Researcher: The target is a protein phosphatase from Alphaproteobacteria: MDPFKVFEVAIGPGLLGMSRLPGLEGNFLTDIEVILDWNPTTIISLTEKKEMKVLGSRNFISNVTNEKISWLHFPIKDFGIVEKQQEVFWELISKNIRQQIDGGGRILIHCRGGCGRTGMIVLRVMIEFGEDPDKALKRLRKIRPCAVETKPQETWARSFCASEIEK

The starting nanobody is: EVQLVESGGGVVQPGGSLRLSCAASGFILSRVAMSWVRQAPGKGPEWVSWIDGNGGQTFYADSVKGRFTISRDNSKNTLYLQMNSLRPEDTALYYCATDASPDPDEDSSSQGTLVTVSS

Modeller: Every structure and binding outcome here is computed, not measured.

Researcher: How is the bound state affected by editing the binder's isoleucine 28 to leucine, alanine 100 to lysine and aspartate 105 to valine?

Modeller: It is predicted to be greatly destabilised, with no reliable pose. Binder Ala100 pairs its backbone with target His73 and rests against target Phe89, a greasy spot that probably resists a charge.

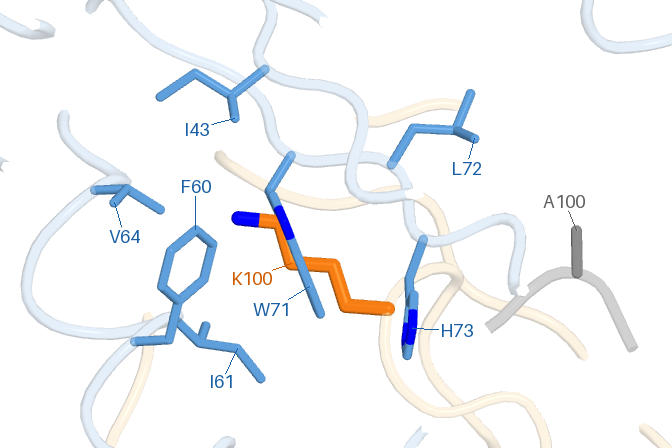
Alanine 100 to lysine, overlaid on the starting pose near target Trp71, Leu72 and His73, with the old side chain gray, the new orange and the target blue. In every panel, a dashed line is a polar contact in that particular model; only those that persist from model to model count as bonds in the text.

Researcher: Does it bind better with isoleucine 28 to aspartate, valine 32 to tyrosine and aspartate 105 to tryptophan?

Modeller: No, far worse in the prediction, which cannot place it convincingly. Binder Val32 lies against target Trp71, where tyrosine may be too bulky, though the other edits could contribute.

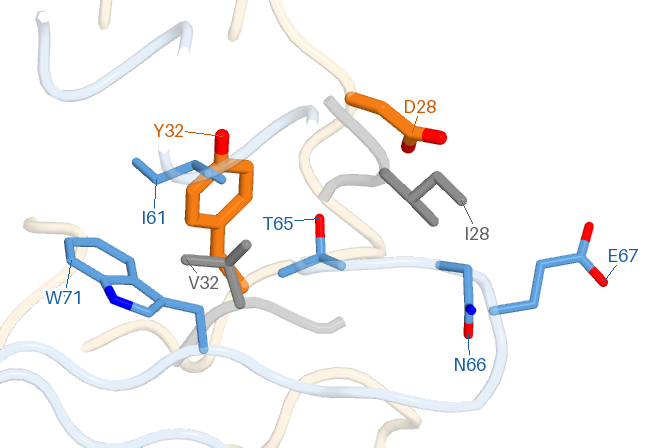
Valine 32 to tyrosine and isoleucine 28 to aspartate, near target Asn66 and Trp71.

Researcher: Good or bad: arginine 31 to lysine, glycine 53 to glutamate and aspartate 105 to threonine?

Modeller: Neither, as modelled, so the start remains the baseline. Hydrogen bonds to target Ser70 disappear, but the glutamate bonds to target Asn96 and Gln100, perhaps compensating.

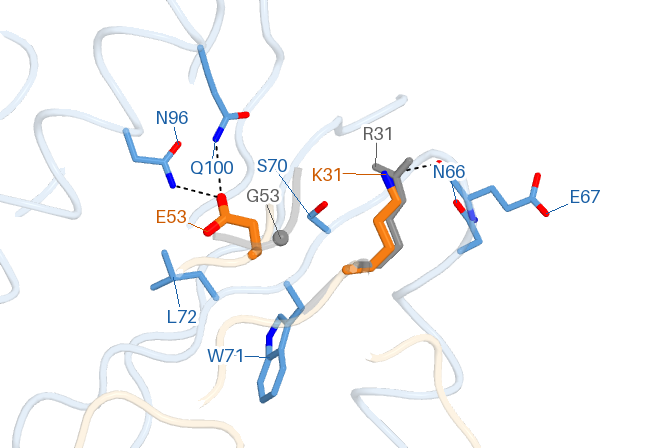
Arginine 31 to lysine and glycine 53 to glutamate, near target Ser70, Asn96 and Gln100.

Researcher: Would tryptophan 50 to tyrosine, glutamine 57 to proline and aspartate 107 to glutamine help or hurt?

Modeller: Neither, really, by prediction, and they aren't kept. The smaller ring trades target Leu72 for Leu92. Binder position 107 loses its salt bridge to target Lys53, suggesting that pairing is dispensable.

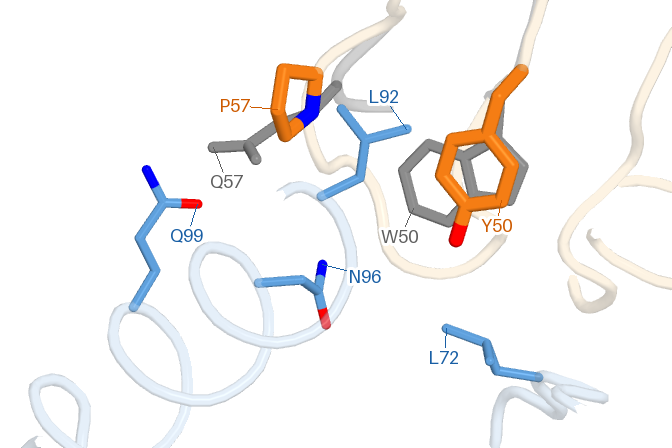
Tryptophan 50 to tyrosine and glutamine 57 to proline, near target Leu72, Leu92 and Gln99.

Researcher: What happens to the bound state with isoleucine 28 to histidine, alanine 100 to glutamate and serine 101 to alanine?

Modeller: It is severely destabilised in the model, leaving no trustworthy pose. Variants with either charge at binder position 100 now fare badly, plausibly because burial beside target Phe89 strips away the charge's water.

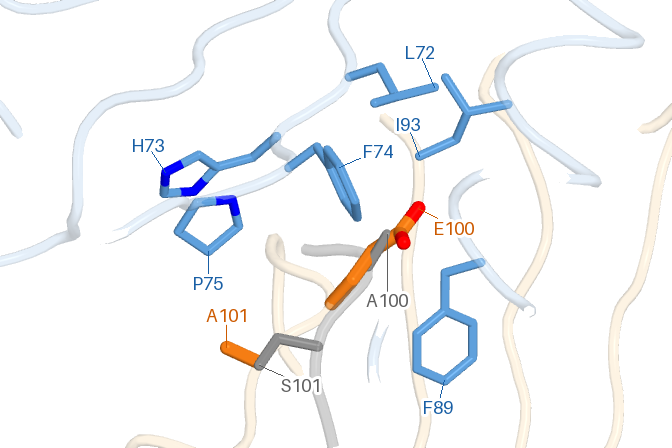
Alanine 100 to glutamate and serine 101 to alanine, near target Pro75 and Phe89.

Researcher: Is binding better with alanine 33 to tyrosine, aspartate 52 to isoleucine and glycine 53 to alanine?

Modeller: Yes, predicted binding improves, and this becomes the baseline. Binder Tyr33 keeps alanine's backbone pairing with target Trp71 and contact with target Leu72, adds packing against target Trp71 and Asn96, and hydrogen-bonds to that asparagine. A ring with a polar tip seems to suit this mixed surface, perhaps outweighing the bonds to target Asn96 and Ser70 that the other edits give up.

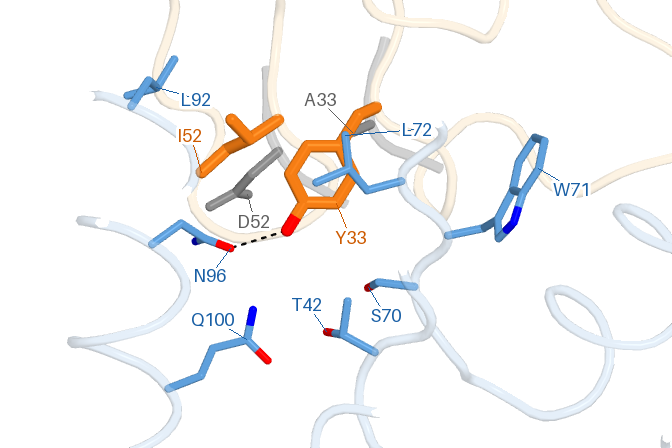
Alanine 33 to tyrosine and aspartate 52 to isoleucine, near target Trp71, Leu72 and Asn96.

Researcher: Good or bad: arginine 31 to lysine, tyrosine 33 to valine and serine 101 to glycine?

Modeller: Very bad, as computed. Valine keeps the backbone pairing but cannot reach target Asn96. Glycine loosens the contact with target Pro75, and binder residues 28 and 31 lose hold of target Thr65.

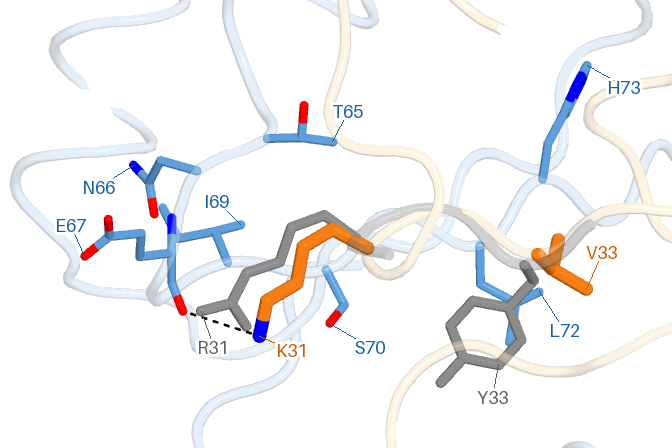
Arginine 31 to lysine and tyrosine 33 to valine, near target Thr65, Glu67 and Leu72.

Researcher: Would isoleucine 28 to threonine, tyrosine 33 to valine and asparagine 54 to isoleucine help or hurt?

Modeller: They are expected to hurt. Binder Ile54 gains contacts with target Ser70, Asn96 and Gln100, apparently too little to offset losing the tyrosine ring and the grip on target Thr65.

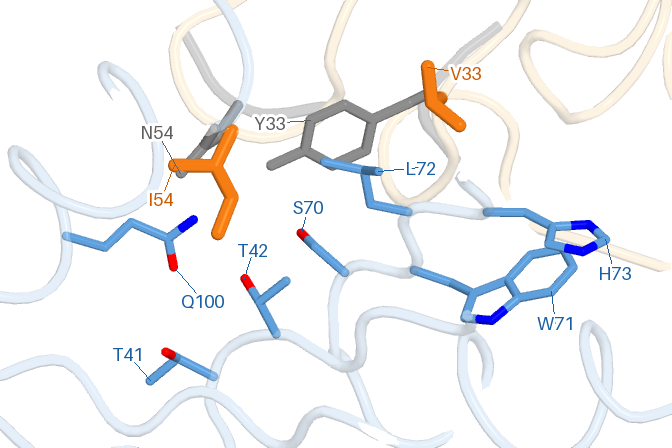
Tyrosine 33 to valine and asparagine 54 to isoleucine, near target Ser70, Leu72 and Gln100.

Researcher: How does the bound state respond to isoleucine 28 to threonine, tyrosine 33 to valine and alanine 53 to glycine?

Modeller: It is destabilised in the prediction. Binder position 33 again loses its bond to target Asn96, and the restored glycine doesn't recover its original bond to target Ser70.

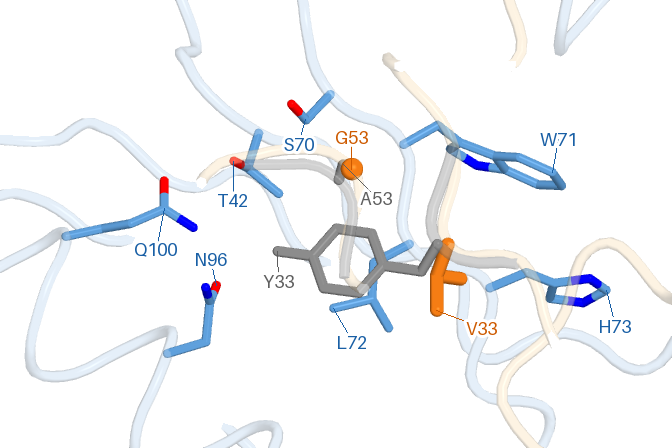
Tyrosine 33 to valine and alanine 53 to glycine, near target Ser70, Trp71 and Asn96.

Researcher: Does it bind better with glutamine 57 to aspartate, alanine 100 to valine and aspartate 103 to glutamate?

Modeller: Yes, better as modelled, and all three carry forward. Binder Val100 retains the backbone pairing and touches target Phe74 as well as Phe89. Extra hydrophobic packing is the likeliest reason, since binder Asp57 makes no lasting contact and the glutamate trades a backbone bond to target Lys49 for a place near the like-charged target Glu48.

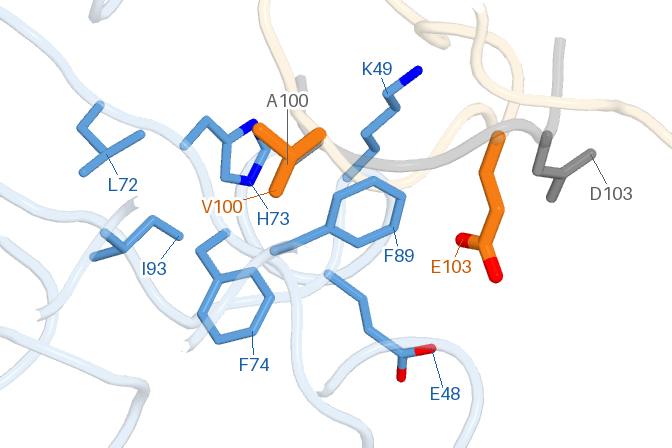
Alanine 100 to valine and aspartate 103 to glutamate, near target Glu48, Phe74 and Phe89.

Researcher: Good or bad: tyrosine 33 to serine, valine 100 to alanine and glutamate 106 to aspartate?

Modeller: Bad for predicted binding. Serine has a hydroxyl but seems too short for the bonds that the baseline's tyrosine makes to target Asn96 and Gln100. Alanine still touches both target phenylalanines, with less surface to bury.

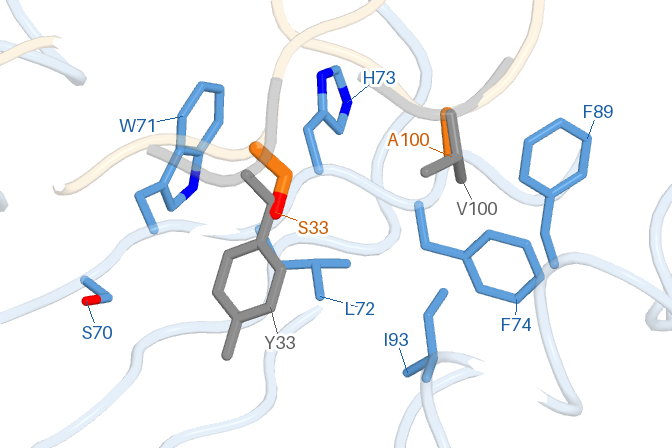
Tyrosine 33 to serine and valine 100 to alanine, near target Trp71, Phe74 and Phe89.

Researcher: Would isoleucine 28 to threonine, valine 100 to leucine and proline 102 to valine help or hurt?

Modeller: They help in the prediction, giving a new baseline. Binder Leu100 keeps target Phe89 and exchanges target Phe74 for Ile93, perhaps filling this hydrophobic patch better. Neither other edited residue holds a steady contact. The threonine gives up target Thr65, so its earlier setbacks more likely reflect the accompanying loss of binder Tyr33.

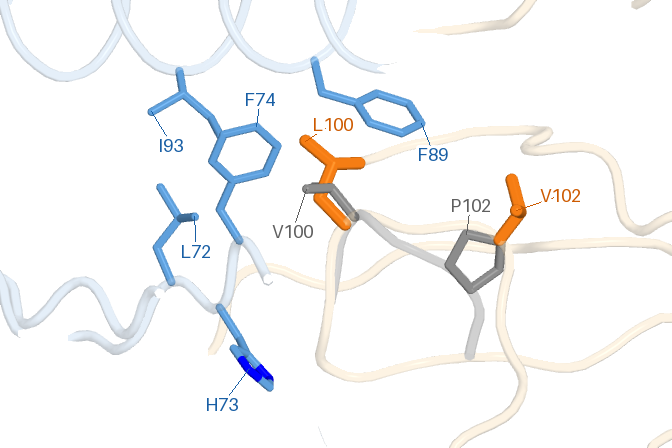
Valine 100 to leucine and proline 102 to valine, near target Phe74, Phe89 and Ile93.

Researcher: What do tyrosine 33 to isoleucine, asparagine 54 to threonine and glutamate 103 to tryptophan do to the bound state?

Modeller: They strongly destabilise the modelled complex. Isoleucine touches target Leu72 but has no polar tip for target Asn96 and Gln100. The threonine reaches both, evidently without compensating, while binder Arg31 loses its bonds to the backbone of target Asn66 and Glu67.

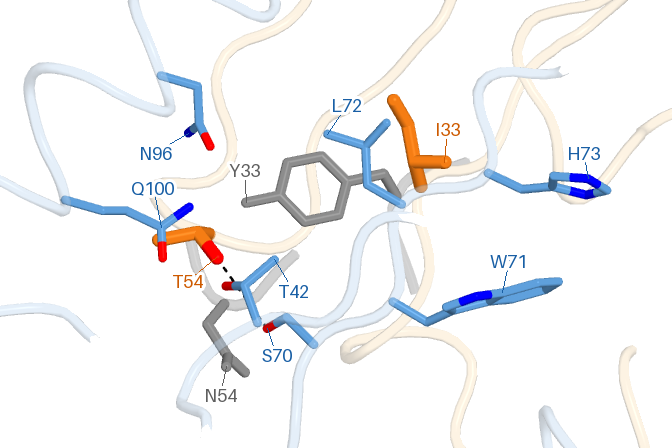
Tyrosine 33 to isoleucine and asparagine 54 to threonine, near target Leu72, Asn96 and Gln100.

Researcher: Is binding better with valine 32 to methionine, tyrosine 33 to valine and leucine 100 to arginine?

Modeller: No, it is predicted to be far worse, and no dependable pose emerges. Other variants with binder Val33 keep a pose, so suspicion falls on the charge beside target Phe89 and Ile93, or on methionine crowding target Trp71.

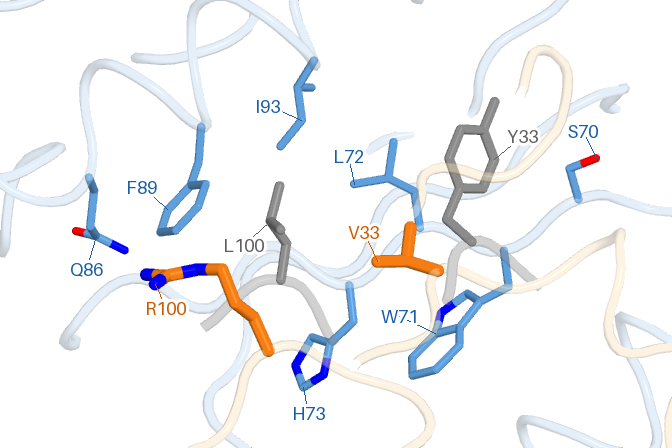
Tyrosine 33 to valine and leucine 100 to arginine, near target Trp71, Phe89 and Ile93.

Researcher: Good or bad: tyrosine 33 to leucine, threonine 98 to aspartate and aspartate 99 to asparagine?

Modeller: Very bad, by prediction. The salt bridge to target Lys49 moves from binder position 99 to 98, so the clearer loss is tyrosine's packing against target Trp71 and its side-chain hydrogen bonds.

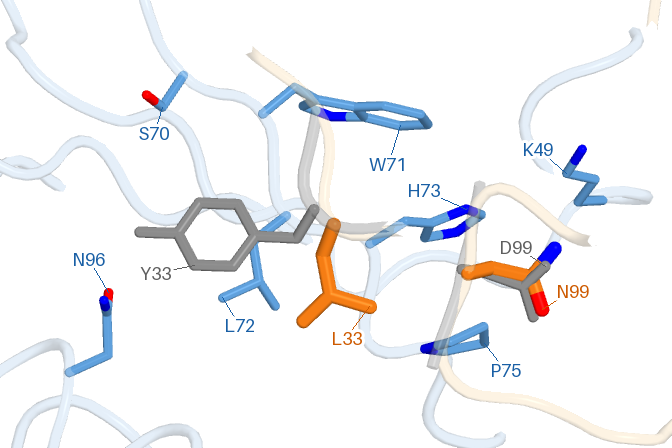
Tyrosine 33 to leucine and aspartate 99 to asparagine, near target Lys49, Trp71 and Asn96.

Researcher: Would tyrosine 33 to leucine, asparagine 54 to aspartate and glutamate 103 to aspartate help or hurt?

Modeller: They hurt computed binding greatly. Binder Asp54 preserves the bond to target Ser70, and binder Asp103 gains a backbone bond to target Lys49, which again points to the missing tyrosine.

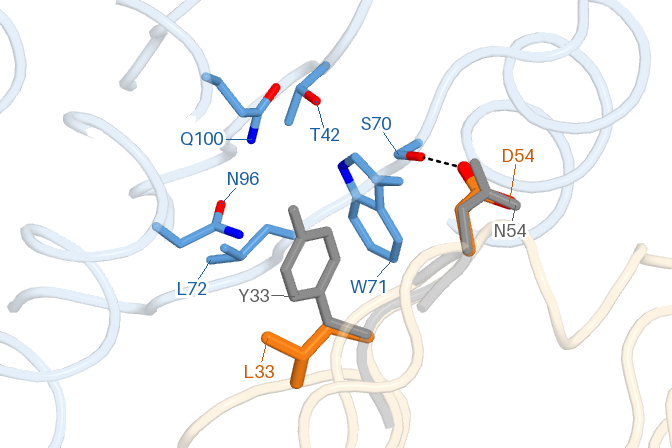
Tyrosine 33 to leucine and asparagine 54 to aspartate, near target Ser70, Asn96 and Gln100.

Researcher: How does the bound state fare with tyrosine 33 to leucine, asparagine 54 to leucine and glutamate 103 to aspartate?

Modeller: It is predicted to be much less stable. Binder Leu54 swaps the bond to target Ser70 for contacts with target Asn96 and Gln100, which seemingly cannot replace the tyrosine's.

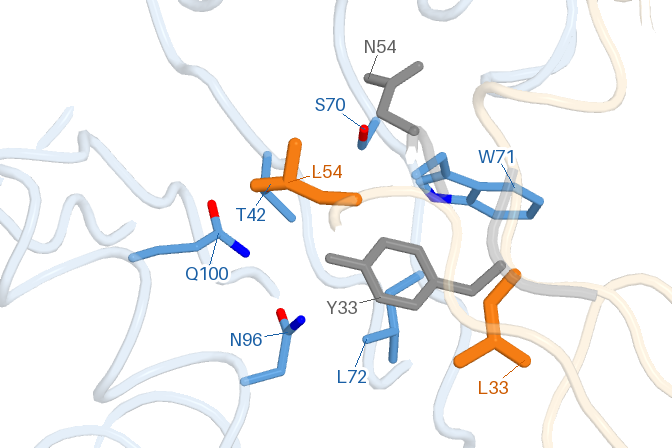
Tyrosine 33 to leucine and asparagine 54 to leucine, near target Ser70, Asn96 and Gln100.

Researcher: Does it bind better with arginine 31 to isoleucine, valine 32 to leucine and leucine 100 to alanine?

Modeller: No, far worse as modelled, even with binder Tyr33 present. Isoleucine cannot make arginine's hydrogen bonds to the target loop at Asn66 and Glu67, and alanine falls short of target Ile93. Binder Leu32 still meets target Trp71.

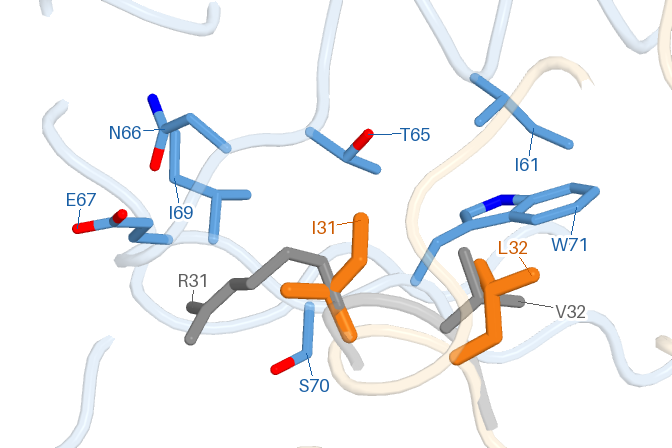
Arginine 31 to isoleucine and valine 32 to leucine, near target Asn66, Glu67 and Trp71.

Researcher: Which design is best overall?

Modeller: The baseline carrying Thr28, Tyr33, Ile52, Ala53, Asp57, Leu100, Val102 and Glu103, predicted to bind far better than the start: EVQLVESGGGVVQPGGSLRLSCAASGFTLSRVYMSWVRQAPGKGPEWVSWIIANGGDTFYADSVKGRFTISRDNSKNTLYLQMNSLRPEDTALYYCATDLSVEPDEDSSSQGTLVTVSS

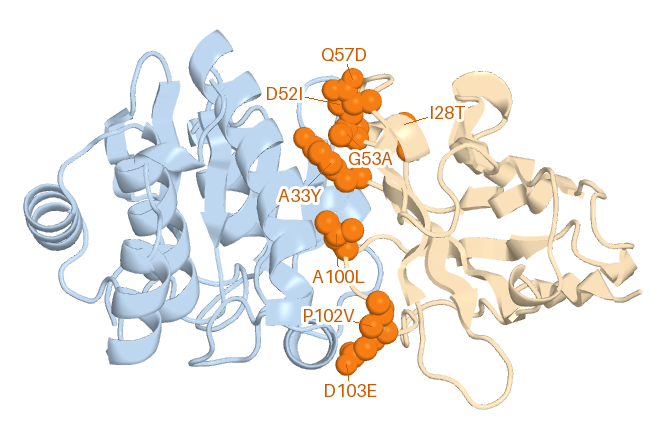
The final complex, with the target pale blue, the binder pale orange and side chains that differ from the start as orange spheres.

Researcher: What does this target want from a binder?

Modeller: The predictions favour backbone pairing along its strand, from binder positions 31 and 33 to target Trp71 and from binder position 100 to target His73. Side-chain preferences are inferred, since no edit appears alone. Binder position 33 favours tyrosine, which spans from that strand to target Asn96 and Gln100 on a helix. Binder position 100 favours a hydrophobic residue such as leucine against target Phe89 and Ile93.

Around these, the favoured design keeps a long hydrogen-bond donor at 31, a compact valine at 32, aromatics at 47, 50 and 59 against target Leu92, and an aspartate at 99 for target Lys49. The predictions argue against either charge at binder position 100, and against replacing binder Tyr33 with a short or purely aliphatic side chain.